# Mutating an antibody Fv against the flagellar secretion chaperone FliS

The target is the bacterial flagellar secretion chaperone FliS: MAYSNALSAYRETRIRTASQGQLVVMLYDEAVKQLDSALESLARTERDSRDPRFIEKINKSVVKAQEIVTELMASLDFDAGGEIASNLFSLYNWFNRELLQANIARDEKRIRAVRDQVDELRLAWHQAVAKTSAEASGKPSGGVNIAG

The starting antibody, numbered sequentially along each chain, is: VH: EVQLQESGPSLVKPSQTLSLTCSVTGDSSVAKRISWIRKFPGNKLEYMGYIILGGFIYYHPSLKSRISITRDTSKNQHYLQLSSVTTEDTATYYCANFYGTYWGEGTLVTVSA VL: DIVLTQSPATLSVTPGDSVSLSCRASQSVGSSLHWYQQKSHESPRLLIKYAYTLESGIPSRFSGSGSGTDFTLSINSVETEDFGMYFCQQRYSVPFTFGGGTKLEIK

All structures and binding effects here are computed predictions, not measurements.

## Heavy-chain Y50F

Q: What happens when heavy-chain Tyr50, in CDR-H2, gives up its hydroxyl?

A: Y50F brings a large predicted loss in binding. Tyr50 only grazes the target's Leu123, yet with phenylalanine the model cannot place the antibody reliably. So light a contact does not explain the result, and the starting design remains the parent.

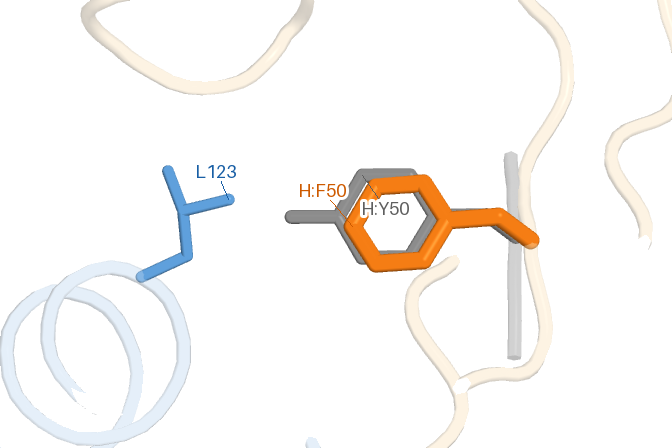
Heavy-chain Y50F beside the target's Leu123, with the old side chain gray, the new one orange and target residues blue. Here and below, any dashes link polar atoms that lie close in one sampled model; the text counts only contacts that most of the models share.

## Heavy-chain L53M + light-chain S32N

Q: How does the antibody respond to L53M in CDR-H2 together with S32N in CDR-L1?

A: This mutant is predicted to bind more tightly, and it becomes the parent. Like the leucine before it, heavy-chain Met53 rests against the target's Glu120 and Leu121 and makes a backbone hydrogen bond to Glu120. Light-chain Ser32 hydrogen-bonds to the target's Arg115, whereas Asn32 only brushes it. Flexible methionine may fit the surface better, but the contacts show no clear reason for the gain, and neither mutation can be credited alone.

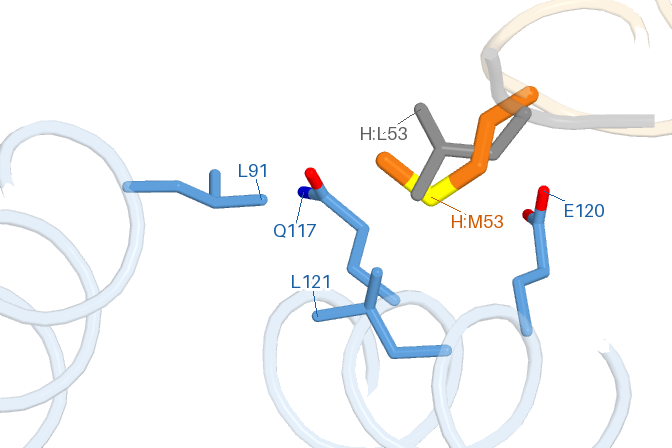
Heavy-chain L53M among the target's Leu91, Gln117, Glu120 and Leu121.

## Heavy-chain Y50T

Q: What does threonine do in place of heavy-chain Tyr50?

A: Predicted binding is far weaker with Y50T. In this parent, Tyr50 hydrogen-bonds to the target's Gln127, while the mutant has no dependable binding pose. Phenylalanine keeps the ring and threonine keeps a hydroxyl, but neither suffices, which suggests that the position needs both in tyrosine's arrangement. The parent is unchanged.

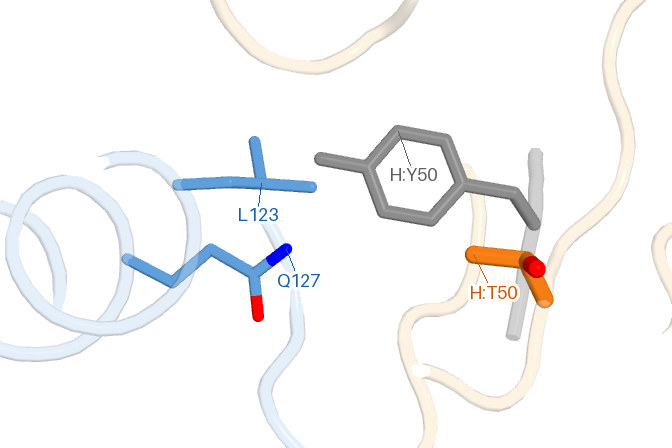
Heavy-chain Y50T near the target's Leu123 and Gln127.

## Heavy-chain F98S

Q: What follows from putting serine at heavy-chain Phe98, in CDR-H3?

A: F98S is strongly disfavored by the calculation and is dropped. Phe98 lies against the target's Leu123, a natural pairing of nonpolar side chains, and without it the model finds no convincing complex. Small, polar serine probably leaves the leucine poorly covered and may also give the loop less support.

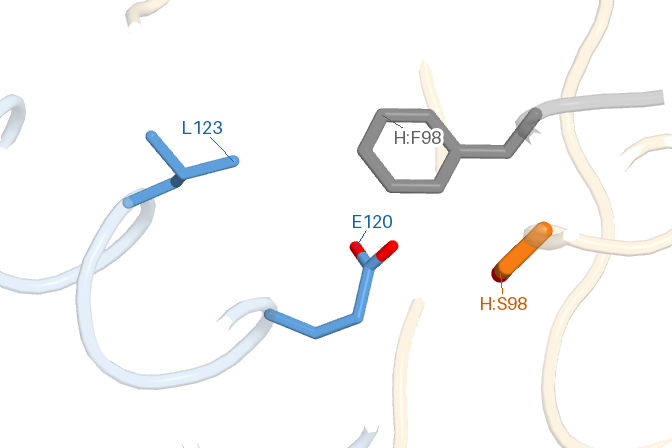
Heavy-chain F98S with the target's Glu120 and Leu123.

## Heavy-chain G54F

Q: What is the effect of replacing heavy-chain Gly54, in CDR-H2, with phenylalanine?

A: G54F gives a predicted gain and is carried forward. The glycine only skims Ile146 and Ala147, near the target's C-terminus. Phe54 instead settles against the target's Asn87, Leu88, Leu91 and Leu121, a mostly hydrophobic patch on its helices.

Heavy-chain Tyr50 loses its hydrogen bond to Gln127, and heavy-chain Gly55 loses a backbone hydrogen bond to Ala147. Burying the ring among leucines apparently outweighs both. It also suggests that the bond to Gln127 is not the whole reason Tyr50 matters.

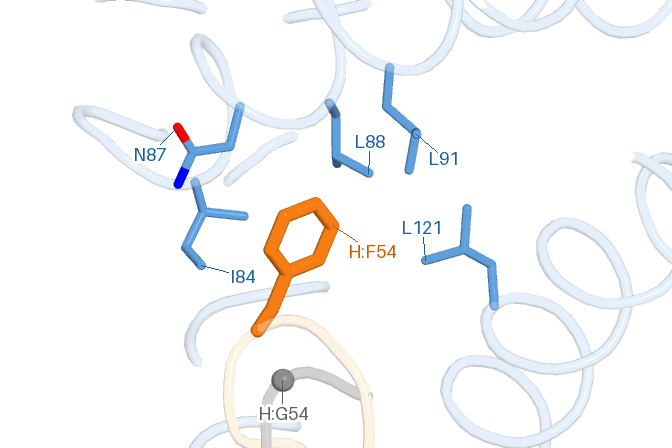
Heavy-chain G54F with the target's Ile84, Asn87, Leu88, Leu91 and Leu121.

## Heavy-chain F56Y + Y59N

Q: How do F56Y and Y59N, both in heavy-chain CDR-H2, fare together?

A: Predicted affinity is lower, so the parent stands. Phe56 touches the target's Ala6 and Ala124, but Tyr56 keeps only Ala124. Position 59 has no lasting contact here as either tyrosine or asparagine. A polar hydroxyl may sit poorly near the alanines, though this mutant cannot separate the two mutations.

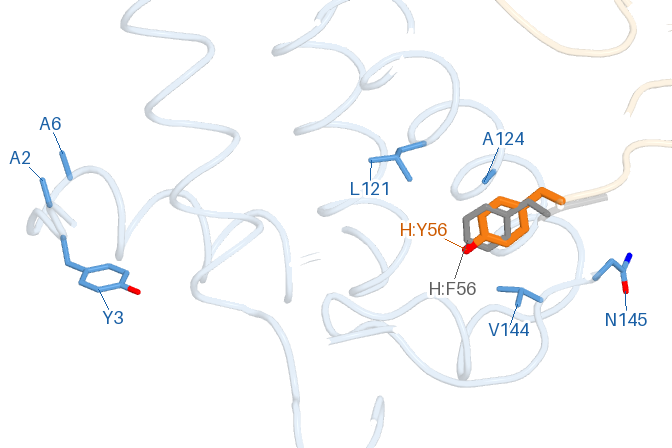
Heavy-chain F56Y and nearby target residues, including Tyr3, Ala6, Leu121 and Ala124.

## Heavy-chain R33D + G55R

Q: What comes of pairing heavy-chain R33D in CDR-H1 with G55R in CDR-H2?

A: The pair is predicted to bind much more weakly and is discarded. Arg33 lies against the target's Glu120 and forms a salt bridge with it, while Gly55 has no consistent contact. The mutant's pose is too uncertain to read. Aspartate would turn attraction to Glu120 into repulsion, a likely cause, but a bulky arginine at 55 could also disturb its loop.

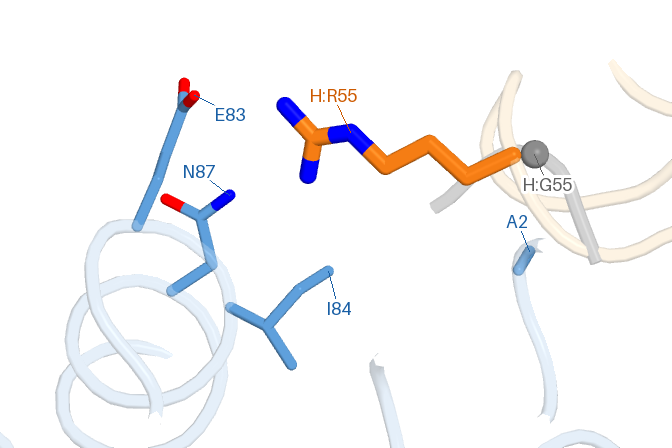
Heavy-chain G55R, laid onto the parent's pose, near the target's Ala2, Glu83, Ile84 and Asn87.

## Heavy-chain M53Y + light-chain Y92E

Q: What does the model make of M53Y in CDR-H2 combined with Y92E in CDR-L3?

A: It predicts a large loss, and neither mutation is kept. Heavy-chain Met53 now nestles among the target's Leu91, Gln117, Glu120 and Leu121, with its backbone bonded to Glu120. Light-chain Tyr92 makes a backbone hydrogen bond to the target's Arg122. No trustworthy pose emerges for the mutant. A rigid ring may not fit where leucine and methionine do, or position 92 may suit an aromatic better than a charge.

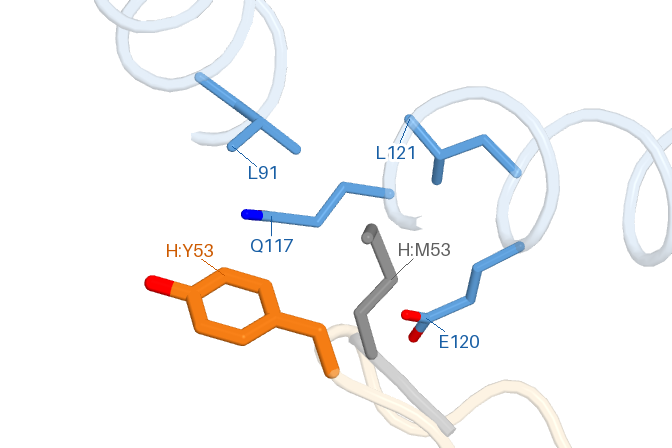
Heavy-chain M53Y amid the target's Leu91, Gln117, Glu120 and Leu121.

## Heavy-chain I52R

Q: How does arginine behave in place of heavy-chain Ile52, in CDR-H2?

A: Predicted affinity is far lower with I52R, leaving the parent as it is. Ile52 presses against the target's Glu120, and the mutant cannot be positioned with confidence. Arginine might seem a good partner for glutamate, but heavy-chain Arg33 already fills that role. Another long, positive side chain plausibly crowds the site.

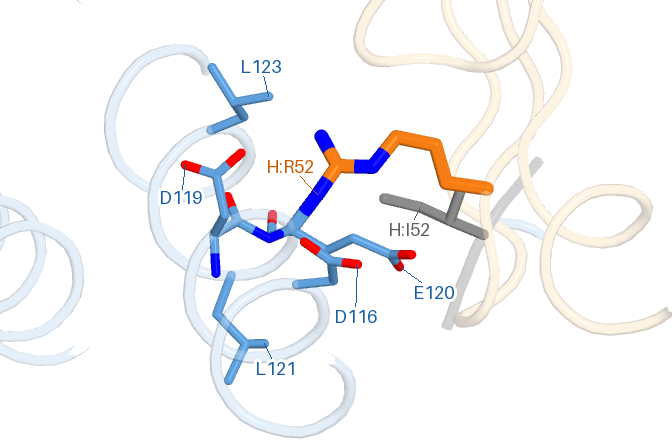
Heavy-chain I52R near the target's Asp116, Asp119, Glu120, Leu121 and Leu123.

## Light-chain Y92W

Q: What changes when light-chain Tyr92 becomes tryptophan?

A: Predicted binding is stronger, making Y92W the new parent. Trp92 retains the backbone hydrogen bond to the target's Arg122 and adds side-chain contact with Asp29, Val32, Lys33 and Arg122. Light-chain Asn32 also gains a hydrogen bond to Arg115. The broader indole ring likely helps by covering the valine and the nonpolar stems of the charged residues around it.

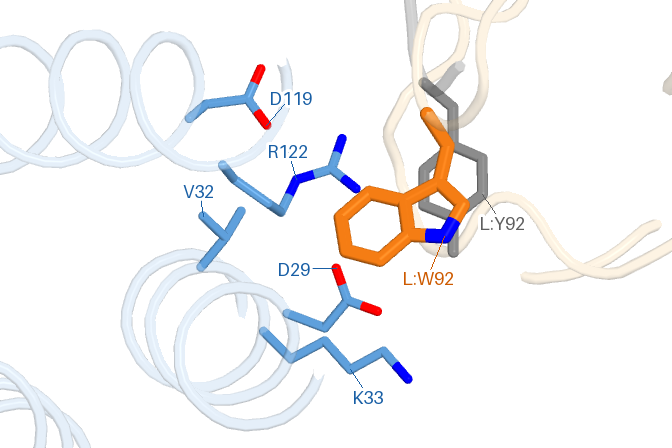
Light-chain Y92W with the target's Asp29, Val32, Lys33, Asp119 and Arg122.

## Heavy-chain Y59H + Y99F

Q: Where do heavy-chain Y59H in CDR-H2 and Y99F in CDR-H3 leave the design?

A: Predicted binding is about the same, and the parent is retained. In this parent Tyr59 touches the target's Tyr3, a contact His59 does not hold. Phe99 stays against the target's Asp116 but lacks the hydroxyl that Tyr99 bonds to Glu120. Light-chain Thr53 also loses a hydrogen bond to the target's Arg112. These interactions appear dispensable, perhaps because water can satisfy the freed polar groups.

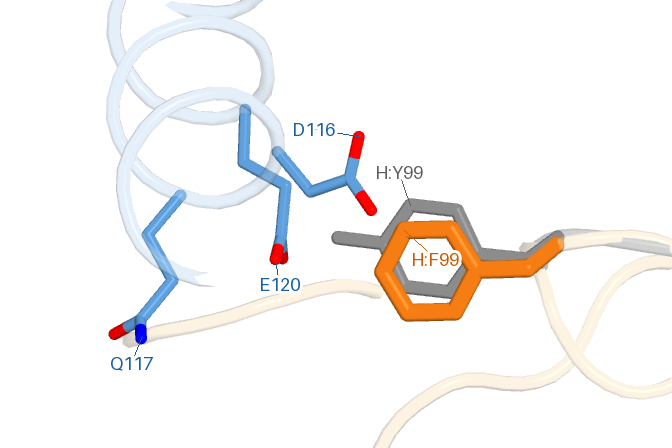
Heavy-chain Y99F beside the target's Asp116, Gln117 and Glu120.

## Heavy-chain Y50E + F56I

Q: What results from making Y50E and F56I together in heavy-chain CDR-H2?

A: The calculation strongly disfavors this mutant, and it is set aside. Glu50 lacks even Tyr50's faint touch on the target's Leu123. Phe56 spans the target's Ala6, Leu7, Tyr10 and Ala124, whereas Ile56 reaches only Ala124.

Other heavy-chain contacts shift too. Phe54 leaves Leu91, and Ile57 loses Tyr3 and its backbone bond to Gln127. Tyr58 gains contact with Leu123 and hydrogen bonds to the backbone of Leu123 and Ala124, evidently without compensating. Either mutation could be responsible, since other replacements at both positions also accompany predicted losses.

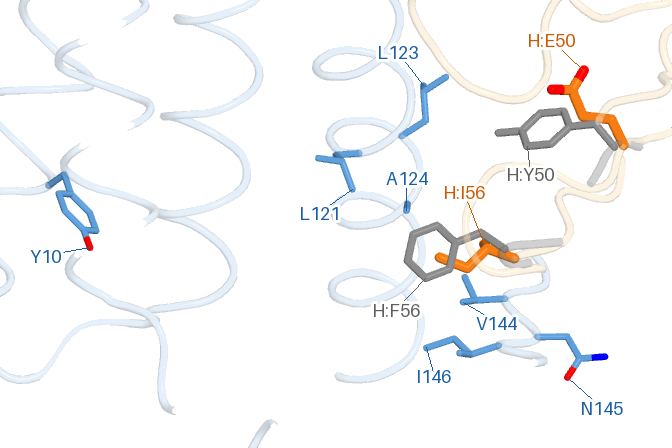
Heavy-chain Y50E + F56I and nearby target residues, including Tyr10, Leu121, Leu123 and Ala124.

## Heavy-chain Y59I

Q: What does isoleucine do at heavy-chain position 59?

A: Y59I leaves predicted affinity essentially unchanged and is not adopted. The contact between Tyr59 and the target's Tyr3 disappears, as does that between heavy-chain Phe56 and Ala6. Both involve the target's N-terminal end and seem to contribute little.

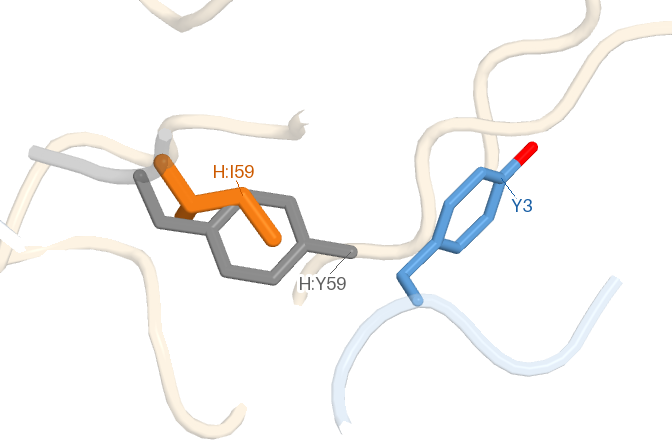
Heavy-chain Y59I near the target's Tyr3.

## Heavy-chain I57S + Y59S

Q: How does CDR-H2 respond to serine at both heavy-chain Ile57 and Tyr59?

A: The calculation shows no real preference, so the parent stays. Both positions lose contact with the target's Tyr3, and light-chain Thr53 loses its bond to Arg112. Ser57 keeps the backbone hydrogen bond to the target's Gln127. That bond needs no particular side chain, which may be why the smaller residue is tolerated.

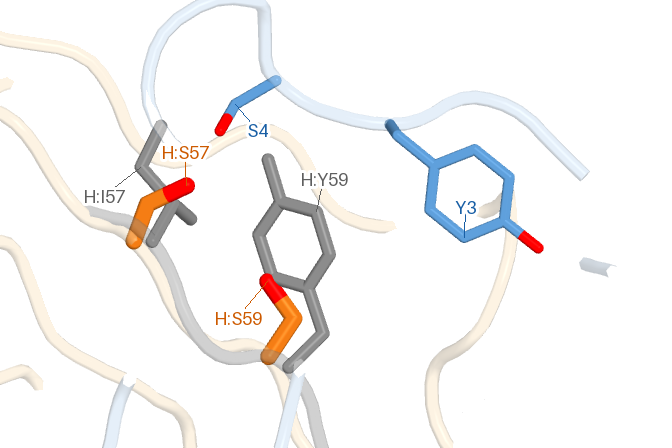
Heavy-chain I57S + Y59S by the target's Tyr3 and Ser4.

## Heavy-chain Y59N

Q: What does heavy-chain Y59N do on its own?

A: Predicted binding holds about level, and the mutation is not kept. Asn59 makes no stable contact, and heavy-chain Ile57 also comes away from the target's Tyr3. This points to F56Y as the likelier cause of the predicted loss with F56Y + Y59N, although that mutant had a different parent.

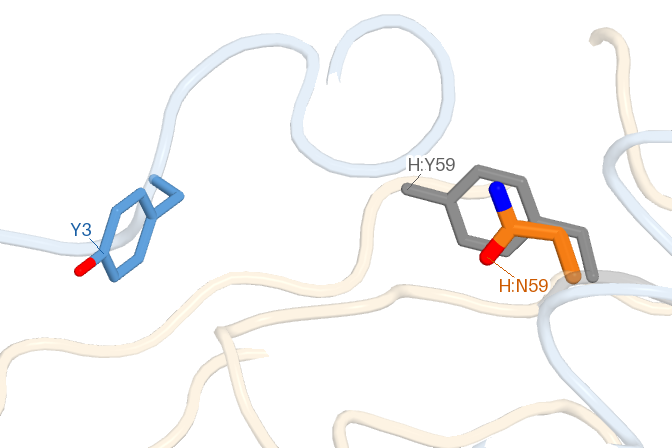
Heavy-chain Y59N next to the target's Tyr3.

## The final design

The best design carries heavy-chain L53M + G54F and light-chain S32N + Y92W. Its interface is modelled with confidence, and it is predicted to bind far more tightly than the starting antibody.

Its sequence is: VH: EVQLQESGPSLVKPSQTLSLTCSVTGDSSVAKRISWIRKFPGNKLEYMGYIIMFGFIYYHPSLKSRISITRDTSKNQHYLQLSSVTTEDTATYYCANFYGTYWGEGTLVTVSA VL: DIVLTQSPATLSVTPGDSVSLSCRASQSVGSNLHWYQQKSHESPRLLIKYAYTLESGIPSRFSGSGSGTDFTLSINSVETEDFGMYFCQQRWSVPFTFGGGTKLEIK

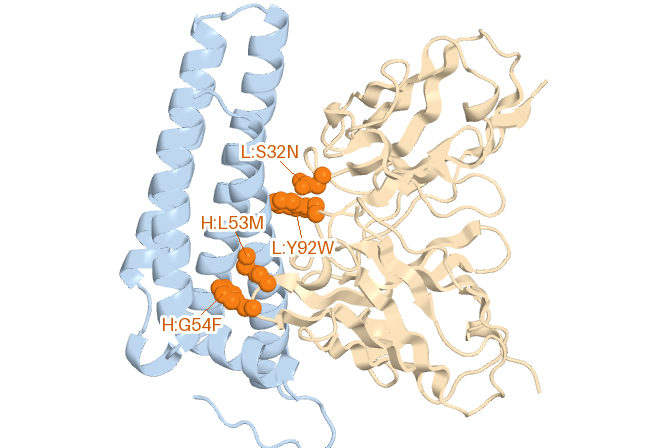
The whole final complex, with FliS pale blue, the antibody pale orange and side chains that differ from the start as orange spheres.

## What FliS wants from a binder

The predictions favor an interface centered on the target's Glu120, Leu121 and Leu123. On the heavy chain, that means a positive Arg33 and a compact, nonpolar Ile52 at Glu120, a flexible Met53 alongside them, and an aromatic Phe98 over Leu123. Phe56 suits the nonpolar surface around Ala124, and Tyr50 is worth preserving despite its sparse contacts.

The clearest predicted gains come from large rings covering more surface: heavy-chain Phe54 on the patch around Leu88 and Leu91, and light-chain Trp92 between Val32 and Arg122. Light-chain Asn32 and Tyr50 supply hydrogen bonds to the target's Arg115 and Asp116, though their individual value is untested.

The calculation disfavors replacing heavy-chain Tyr50, shrinking Phe98 to serine or putting arginine at 52. Paired mutants also caution against an acidic residue at heavy-chain 33 or light-chain 92, arginine at heavy-chain 55, tyrosine at heavy-chain 53 and changes to Phe56. Heavy-chain side chains 57 and 59 and the hydroxyl of Tyr99 appear to offer the most freedom.